Designing a minibinder against DnrN/NorA from Imperialibacter

The starting design is a helical minibinder of 69 residues. It lies against the nitric oxide-dependent regulator DnrN or NorA from Imperialibacter, whose sequence here may be a single domain. Nothing has been tested at the bench: all structures and effects on binding are computed predictions.

Target sequence: MINGNGKFLIFSVYTIHHNVYICFLIRISSVKLAQRTINSIIDENFVFAKVLDYFGVAFYKYSGHTLEDLCKEKNLPLDKVLRNMERYKPQSQFDKNTIATYPVDLIIEYLKHSHHIFIKQKLPYLARLINGLDQRSAVSKTLADDLKFVFPLFLEDFIHHVYEEEDTLFAYVNSLYKVQQGTLPSSKLFYMLESYSIQEAALDHDHTEDELKGIREITSNYQHNPNNDLHLKVIYEEFKAFDKELIQHASIEDEVLFPKALMLEKSVQELINRKIRWN

Starting binder sequence: SETEAQRNDRLKAEAFDDMAAAYRADPGISRETLFRMFKDFVDRAPMFKQFNIDDMLDIFLELLYAVVN

Binder helices 1 and 4 supply most of the contacts. The binder's F16, F51, I59 and L63 cover a target surface that includes L106, Y110, H113 and I117. Nearby, binder D9 and K12 pair with target K112 and E109, while the loop after helix 1 meets target R83 and R87. Each round modifies the best design so far, and replacements are kept only if the prediction improves.

Round 1. Q50L changes a glutamine in binder helix 3 that only grazes target D105. The predicted verdict on binding is strongly unfavorable, and the model finds no reliable placement for the variant. Leucine cannot hydrogen bond to an aspartate, but so faint a contact hardly explains so large a loss.

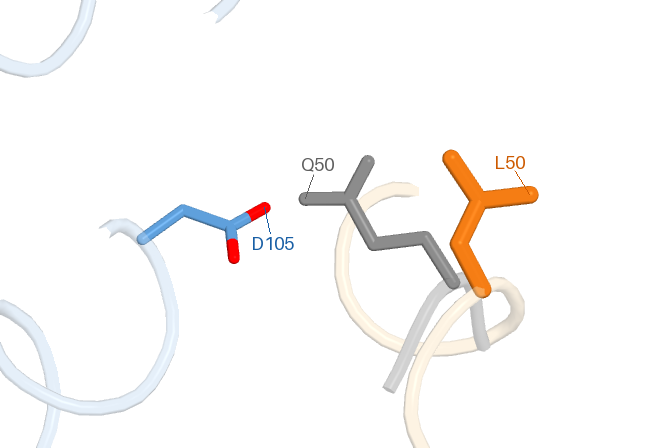
Q50L near target D105, with the variant laid onto the earlier pose, the old side chain gray, the new one orange and target residues blue. Throughout, dashed lines are the polar contacts of just the one model drawn; the discussion ignores those that don't recur across predictions.

Round 2. I59N alters binder helix 4, where isoleucine rests against target F94, Y102, L106 and Y110. The variant looks like a far worse binder in the model than the best design so far. No convincing pose emerges, probably because a polar amide sheds water here without finding good partners among these rings and hydrocarbon chains.

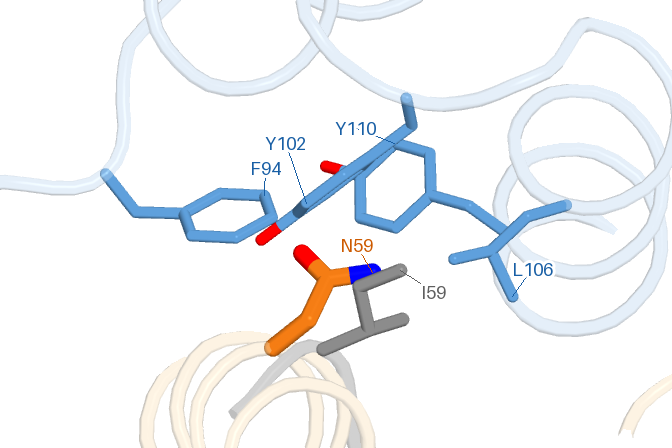
I59N among target F94, Y102, L106 and Y110, with the variant laid onto the earlier pose.

Round 3. K12F replaces a lysine in binder helix 1 that forms a salt bridge with target E109, hydrogen bonds to its backbone and leans on target H113. Predicted binding gets worse. The binder adopts a different pose, with F12 against target V20, Y21 and F24. Trading a charged anchor for an exposed ring plausibly draws it toward this other hydrophobic patch.

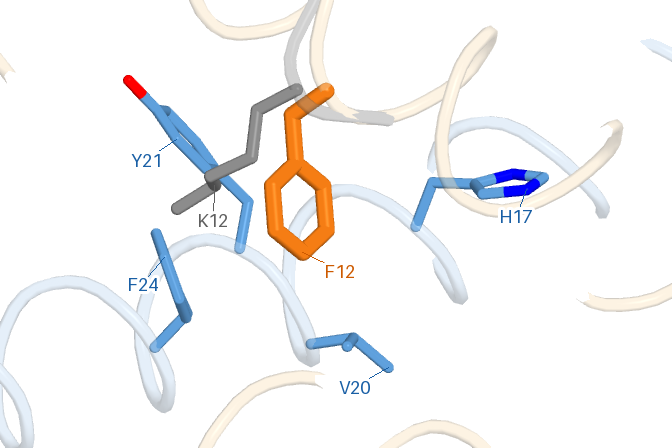
K12F with target H17, V20, Y21 and F24, the old binder laid onto the new pose.

Round 4. M56I and F60Y both fall in binder helix 4, where M56 contacts target L106 and F60 just brushes target H113. The predicted interface is much poorer than that of the best design so far, and the pose becomes uncertain. Isoleucine branches close to the backbone and may fit less well than flexible methionine, but this round cannot separate the two replacements.

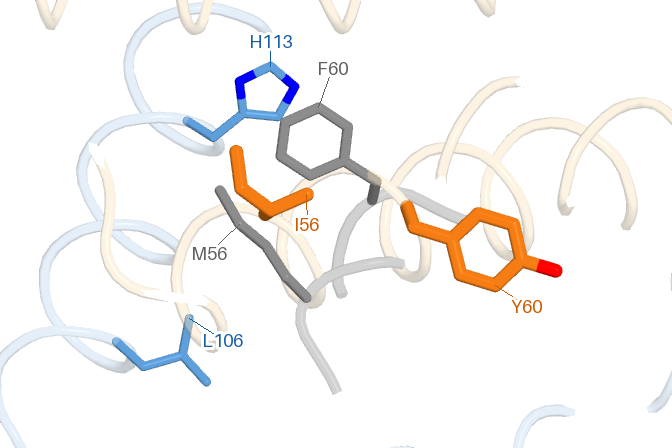
M56I and F60Y with target L106 and H113, the variant laid onto the earlier pose.

Round 5. A66P puts proline late in binder helix 4, at a position whose backbone hydrogen bonds to target K122. The computed verdict is strongly unfavorable, with no dependable pose. Proline lacks the amide hydrogen that a helix normally uses, so it may distort this end of the binder.

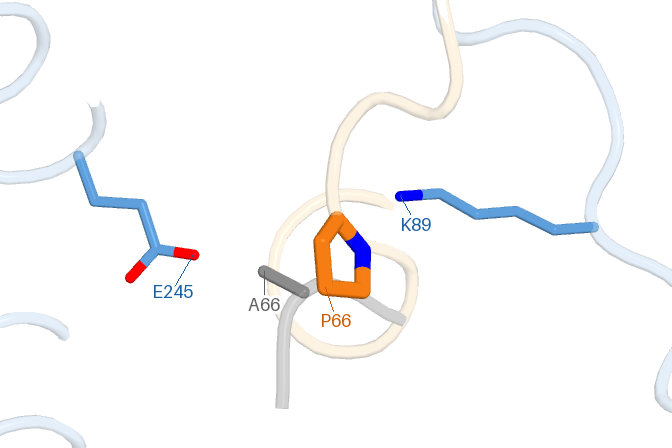
A66P with target K89 and E245, the variant laid onto the earlier pose.

Round 6. A13N in binder helix 1 comes with G28D in the following loop. The original residues scarcely reach target H116 and R83, respectively. The variant is predicted to bind better than the best design so far, and both replacements carry forward. N13 now rests on H116, and D28 takes over the salt bridge to R83 from binder D26. Binder Y23 gains a backbone hydrogen bond to target R87, while binder R24 and V68 lose theirs to target N84 and R87. Longer polar side chains seem to suit these edges, though neither earns the credit alone.

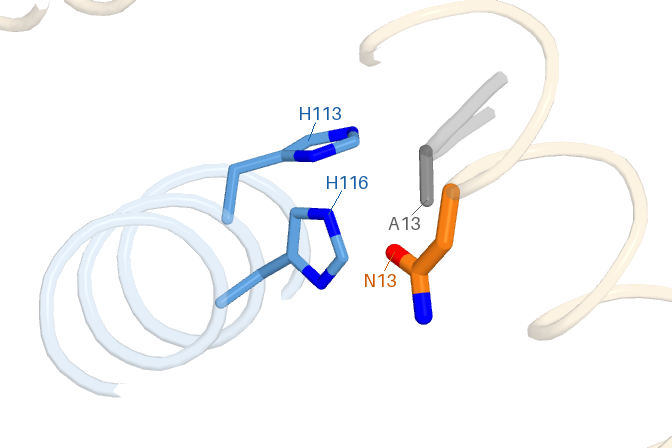
A13N beside target H113 and H116.

Round 7. R24E and D28N change the binder arginine lying on target Y54 and the loop aspartate paired with target R83. Modelled binding gets much worse. E24 still meets Y54, but N28 has no lasting partner, and binder Y23 loses its backbone bond to target R87. Either the loss of arginine or the broken salt bridge could be responsible.

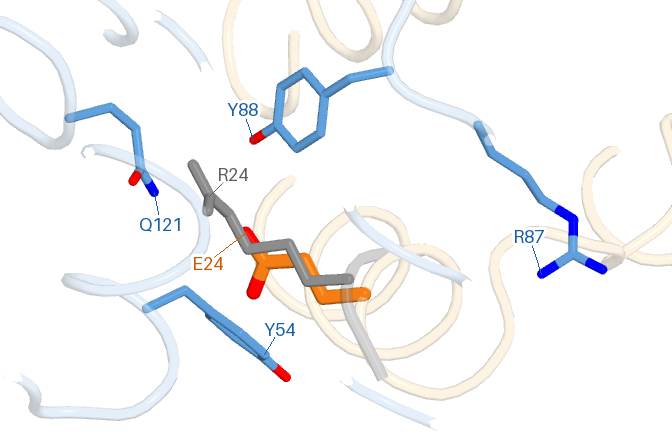
R24E with target Y54, R87, Y88 and Q121.

Round 8. D26N in the binder loop accompanies V68T at the end of helix 4. Both original residues lie just within reach of target R87. The predicted interface is worse than that of the best design so far. Neither new residue holds a contact, and binder Y23 loses its bond to R87, although binder R24 regains its bond to target N84. Removing negative charge near an arginine may hurt, as may making the valine polar.

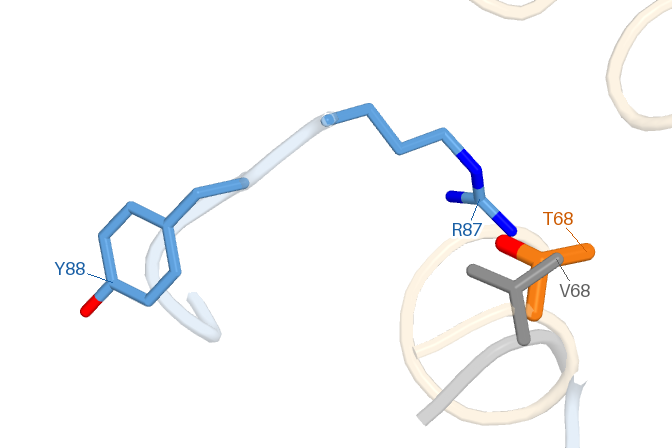
V68T near target R87 and Y88.

Round 9. F16Y changes the binder helix 1 ring lying on target H113 and I117, and P27R changes the loop proline against target R83 and R87. The predicted verdict is strongly unfavorable. Y16 keeps the same partners and R27 adds a hydrogen bond to target N84. Binder D28 gains a salt bridge to R87, but binder Y23 lets go of that residue. New contacts need not help: losing proline may loosen the loop, and the tyrosine hydroxyl may be costly to bury.

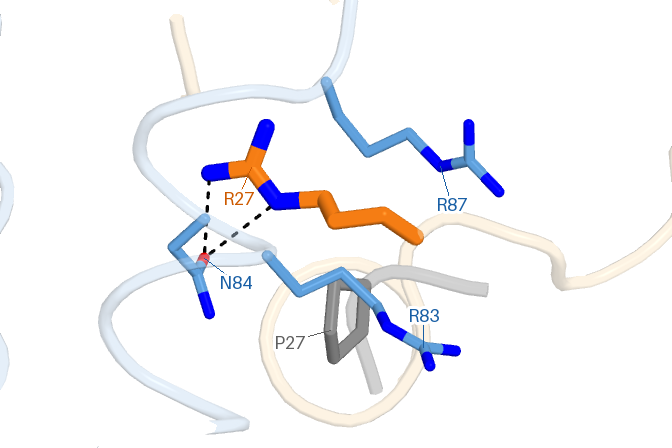
P27R with target R83, N84 and R87.

Round 10. F51L replaces a binder loop phenylalanine that spans target D105, L106 and E109. In the model, the variant looks like a far worse binder than the best design so far, and its placement is unresolved. Leucine is still hydrophobic, so the breadth and flatness of the ring probably matter.

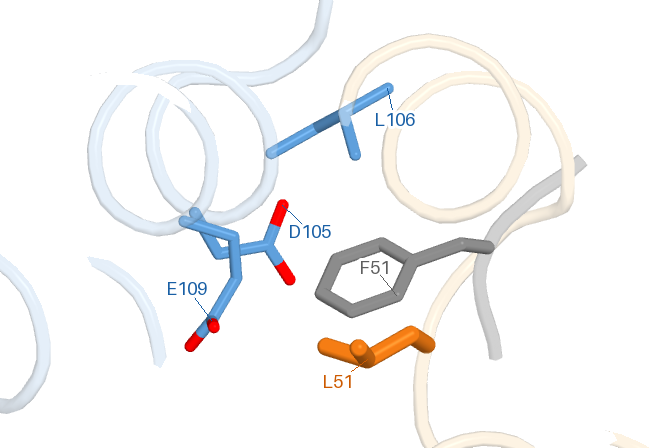
F51L with target D105, L106 and E109, the variant laid onto the earlier pose.

Round 11. I59T returns to the binder isoleucine, currently nestled against target Y102, L106 and Y110. Predicted binding falls sharply, leaving no trustworthy pose. Threonine keeps the branching but is smaller and polar. Together with I59N, this suggests that the site needs a substantial nonpolar side chain.

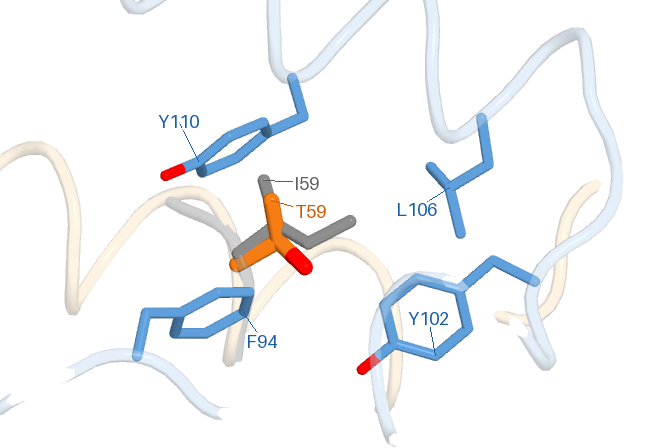
I59T among target F94, Y102, L106 and Y110, with the variant laid onto the earlier pose.

Round 12. D17N neutralizes an aspartate in binder helix 1 that lightly touches target H116 and Q121. The computed interface is far poorer than that of the best design so far, and the binder has no clear placement. Since the shape barely changes, charge may matter, though these slight contacts do not explain the size of the effect.

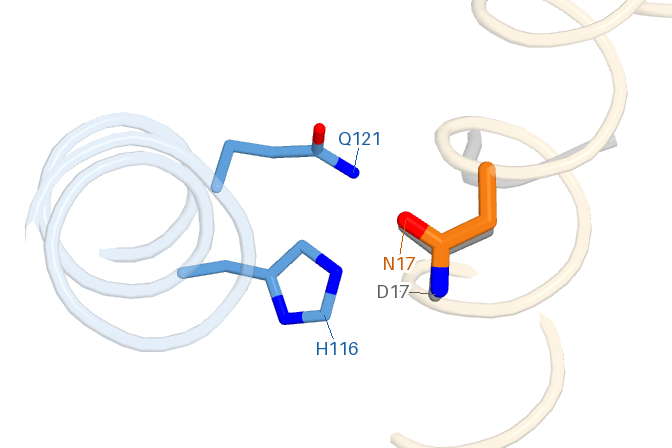
D17N near target H116 and Q121, with the variant laid onto the earlier pose.

Round 13. R24W and P27L replace the binder residues resting on target Y54 and on target R83 and R87, respectively. The predicted verdict is strongly unfavorable. The pose changes, and neither new side chain stays in touch with the target. As in rounds 7 and 9, giving up the arginine or the rigid proline may unsettle this region.

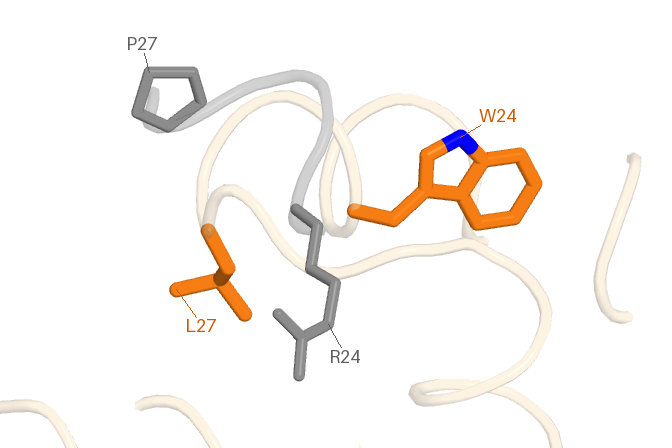
R24W and P27L, with the old binder laid onto the new pose and no target residue close enough to draw.

Round 14. F51M changes the binder ring over target D105, L106 and E109, while L63K changes the helix 4 leucine against target Y110, H113, S114 and I117. The variant is expected to bind far worse than the best design so far, and it has no credible pose. Both changes are suspect: methionine, like leucine earlier, lacks the ring, and lysine brings charge into a closely packed spot.

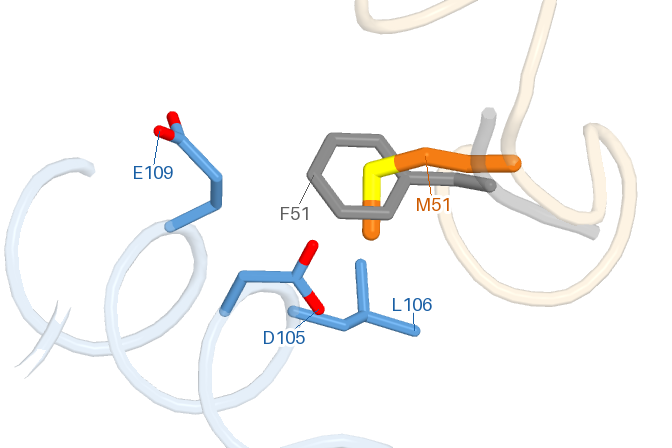
F51M with target D105, L106 and E109, the variant laid onto the earlier pose.

Round 15. R24F changes the binder arginine on target Y54, and N69S changes the binder's last residue, whose backbone hydrogen bonds to target K50. Predicted binding gets much worse, and the model cannot settle on a pose. Acidic and aromatic substitutes at position 24 have now fared poorly, suggesting a preference for arginine, but each comes with a second replacement.

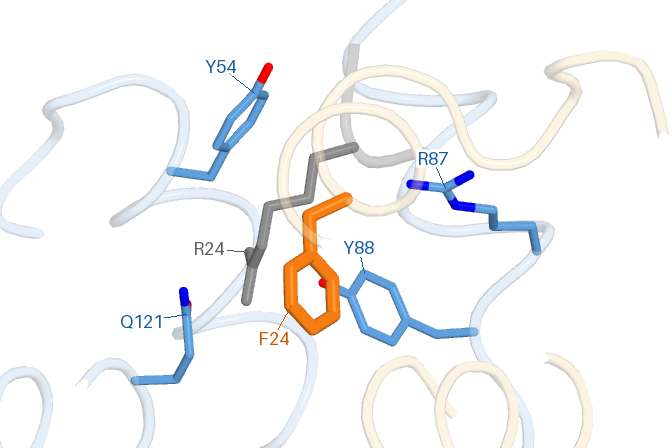
R24F with target Y54, R87, Y88 and Q121, the variant laid onto the earlier pose.

Round 16. D28N changes the binder aspartate paired with target R83, and E62S shortens a helix 4 glutamate that hydrogen bonds to target S92 and lies on target F94. The predicted interface is about equal to that of the best design so far, so neither replacement is kept. S62 still touches F94, but the salt bridge and the S92 bond disappear. Unless the changes offset each other, both bonds seem dispensable, which points to R24E as the likelier problem in round 7.

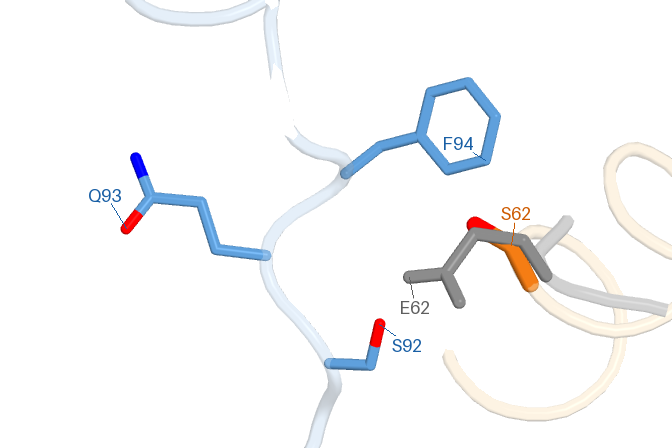
E62S with target S92, Q93 and F94.

Round 17. F60Y, this time alone, adds a hydroxyl to the binder helix 4 ring that now rests on target H113. The predicted verdict is favorable, and the replacement is kept. Y60 retains the packing and adds a hydrogen bond to H113, a plausible source of the gain. Binder A25 and D26 also gain backbone bonds to target K80 and R87, while binder M56 leaves target L106. M56I becomes the main suspect in round 4, although the surrounding design differs.

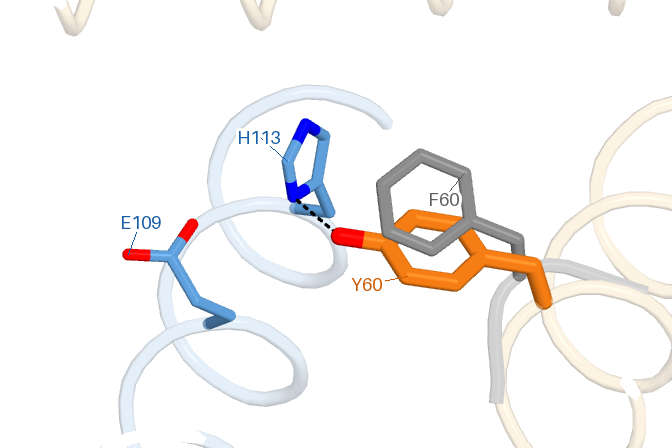
F60Y beside target E109 and H113.

The best design overall carries A13N, G28D and F60Y. It has a confidently modelled interface and is predicted to bind far better than the starting design.

Final binder sequence: SETEAQRNDRLKNEAFDDMAAAYRADPDISRETLFRMFKDFVDRAPMFKQFNIDDMLDIYLELLYAVVN

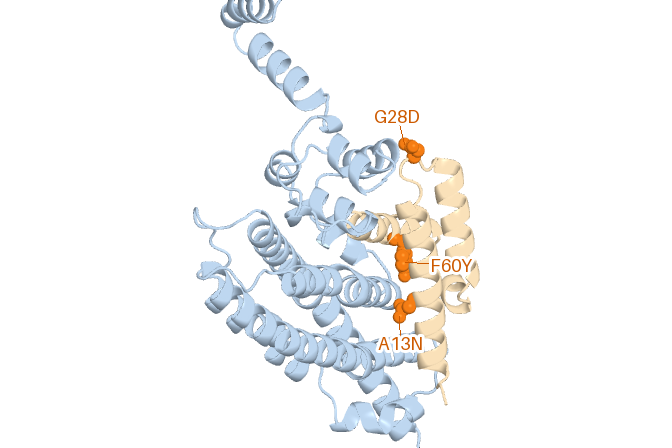
The final complex, with the target pale blue, the binder pale orange and side chains that differ from the start shown as orange spheres.

For this target, the predictions favor a hydrophobic center, with binder I59 against target Y102, L106 and Y110, and an aromatic ring at binder position 51 over target L106. Binder F16 and L63 cover target H113 and I117 and appear worth keeping, though both are changed only in pairs.

Around that center, they favor polar partners: binder Y60 for target H113, K12 for target E109, Q50 for target D105, and D17 for target H116. Binder N13 and D28 help as a pair, and the R24, D26 and P27 stretch seems best preserved beside target Y54, R83 and R87. The predictions argue against polar residues at binder position 59, proline at 66, neutralizing D17, and hydrophobic substitutes at 12 or 50.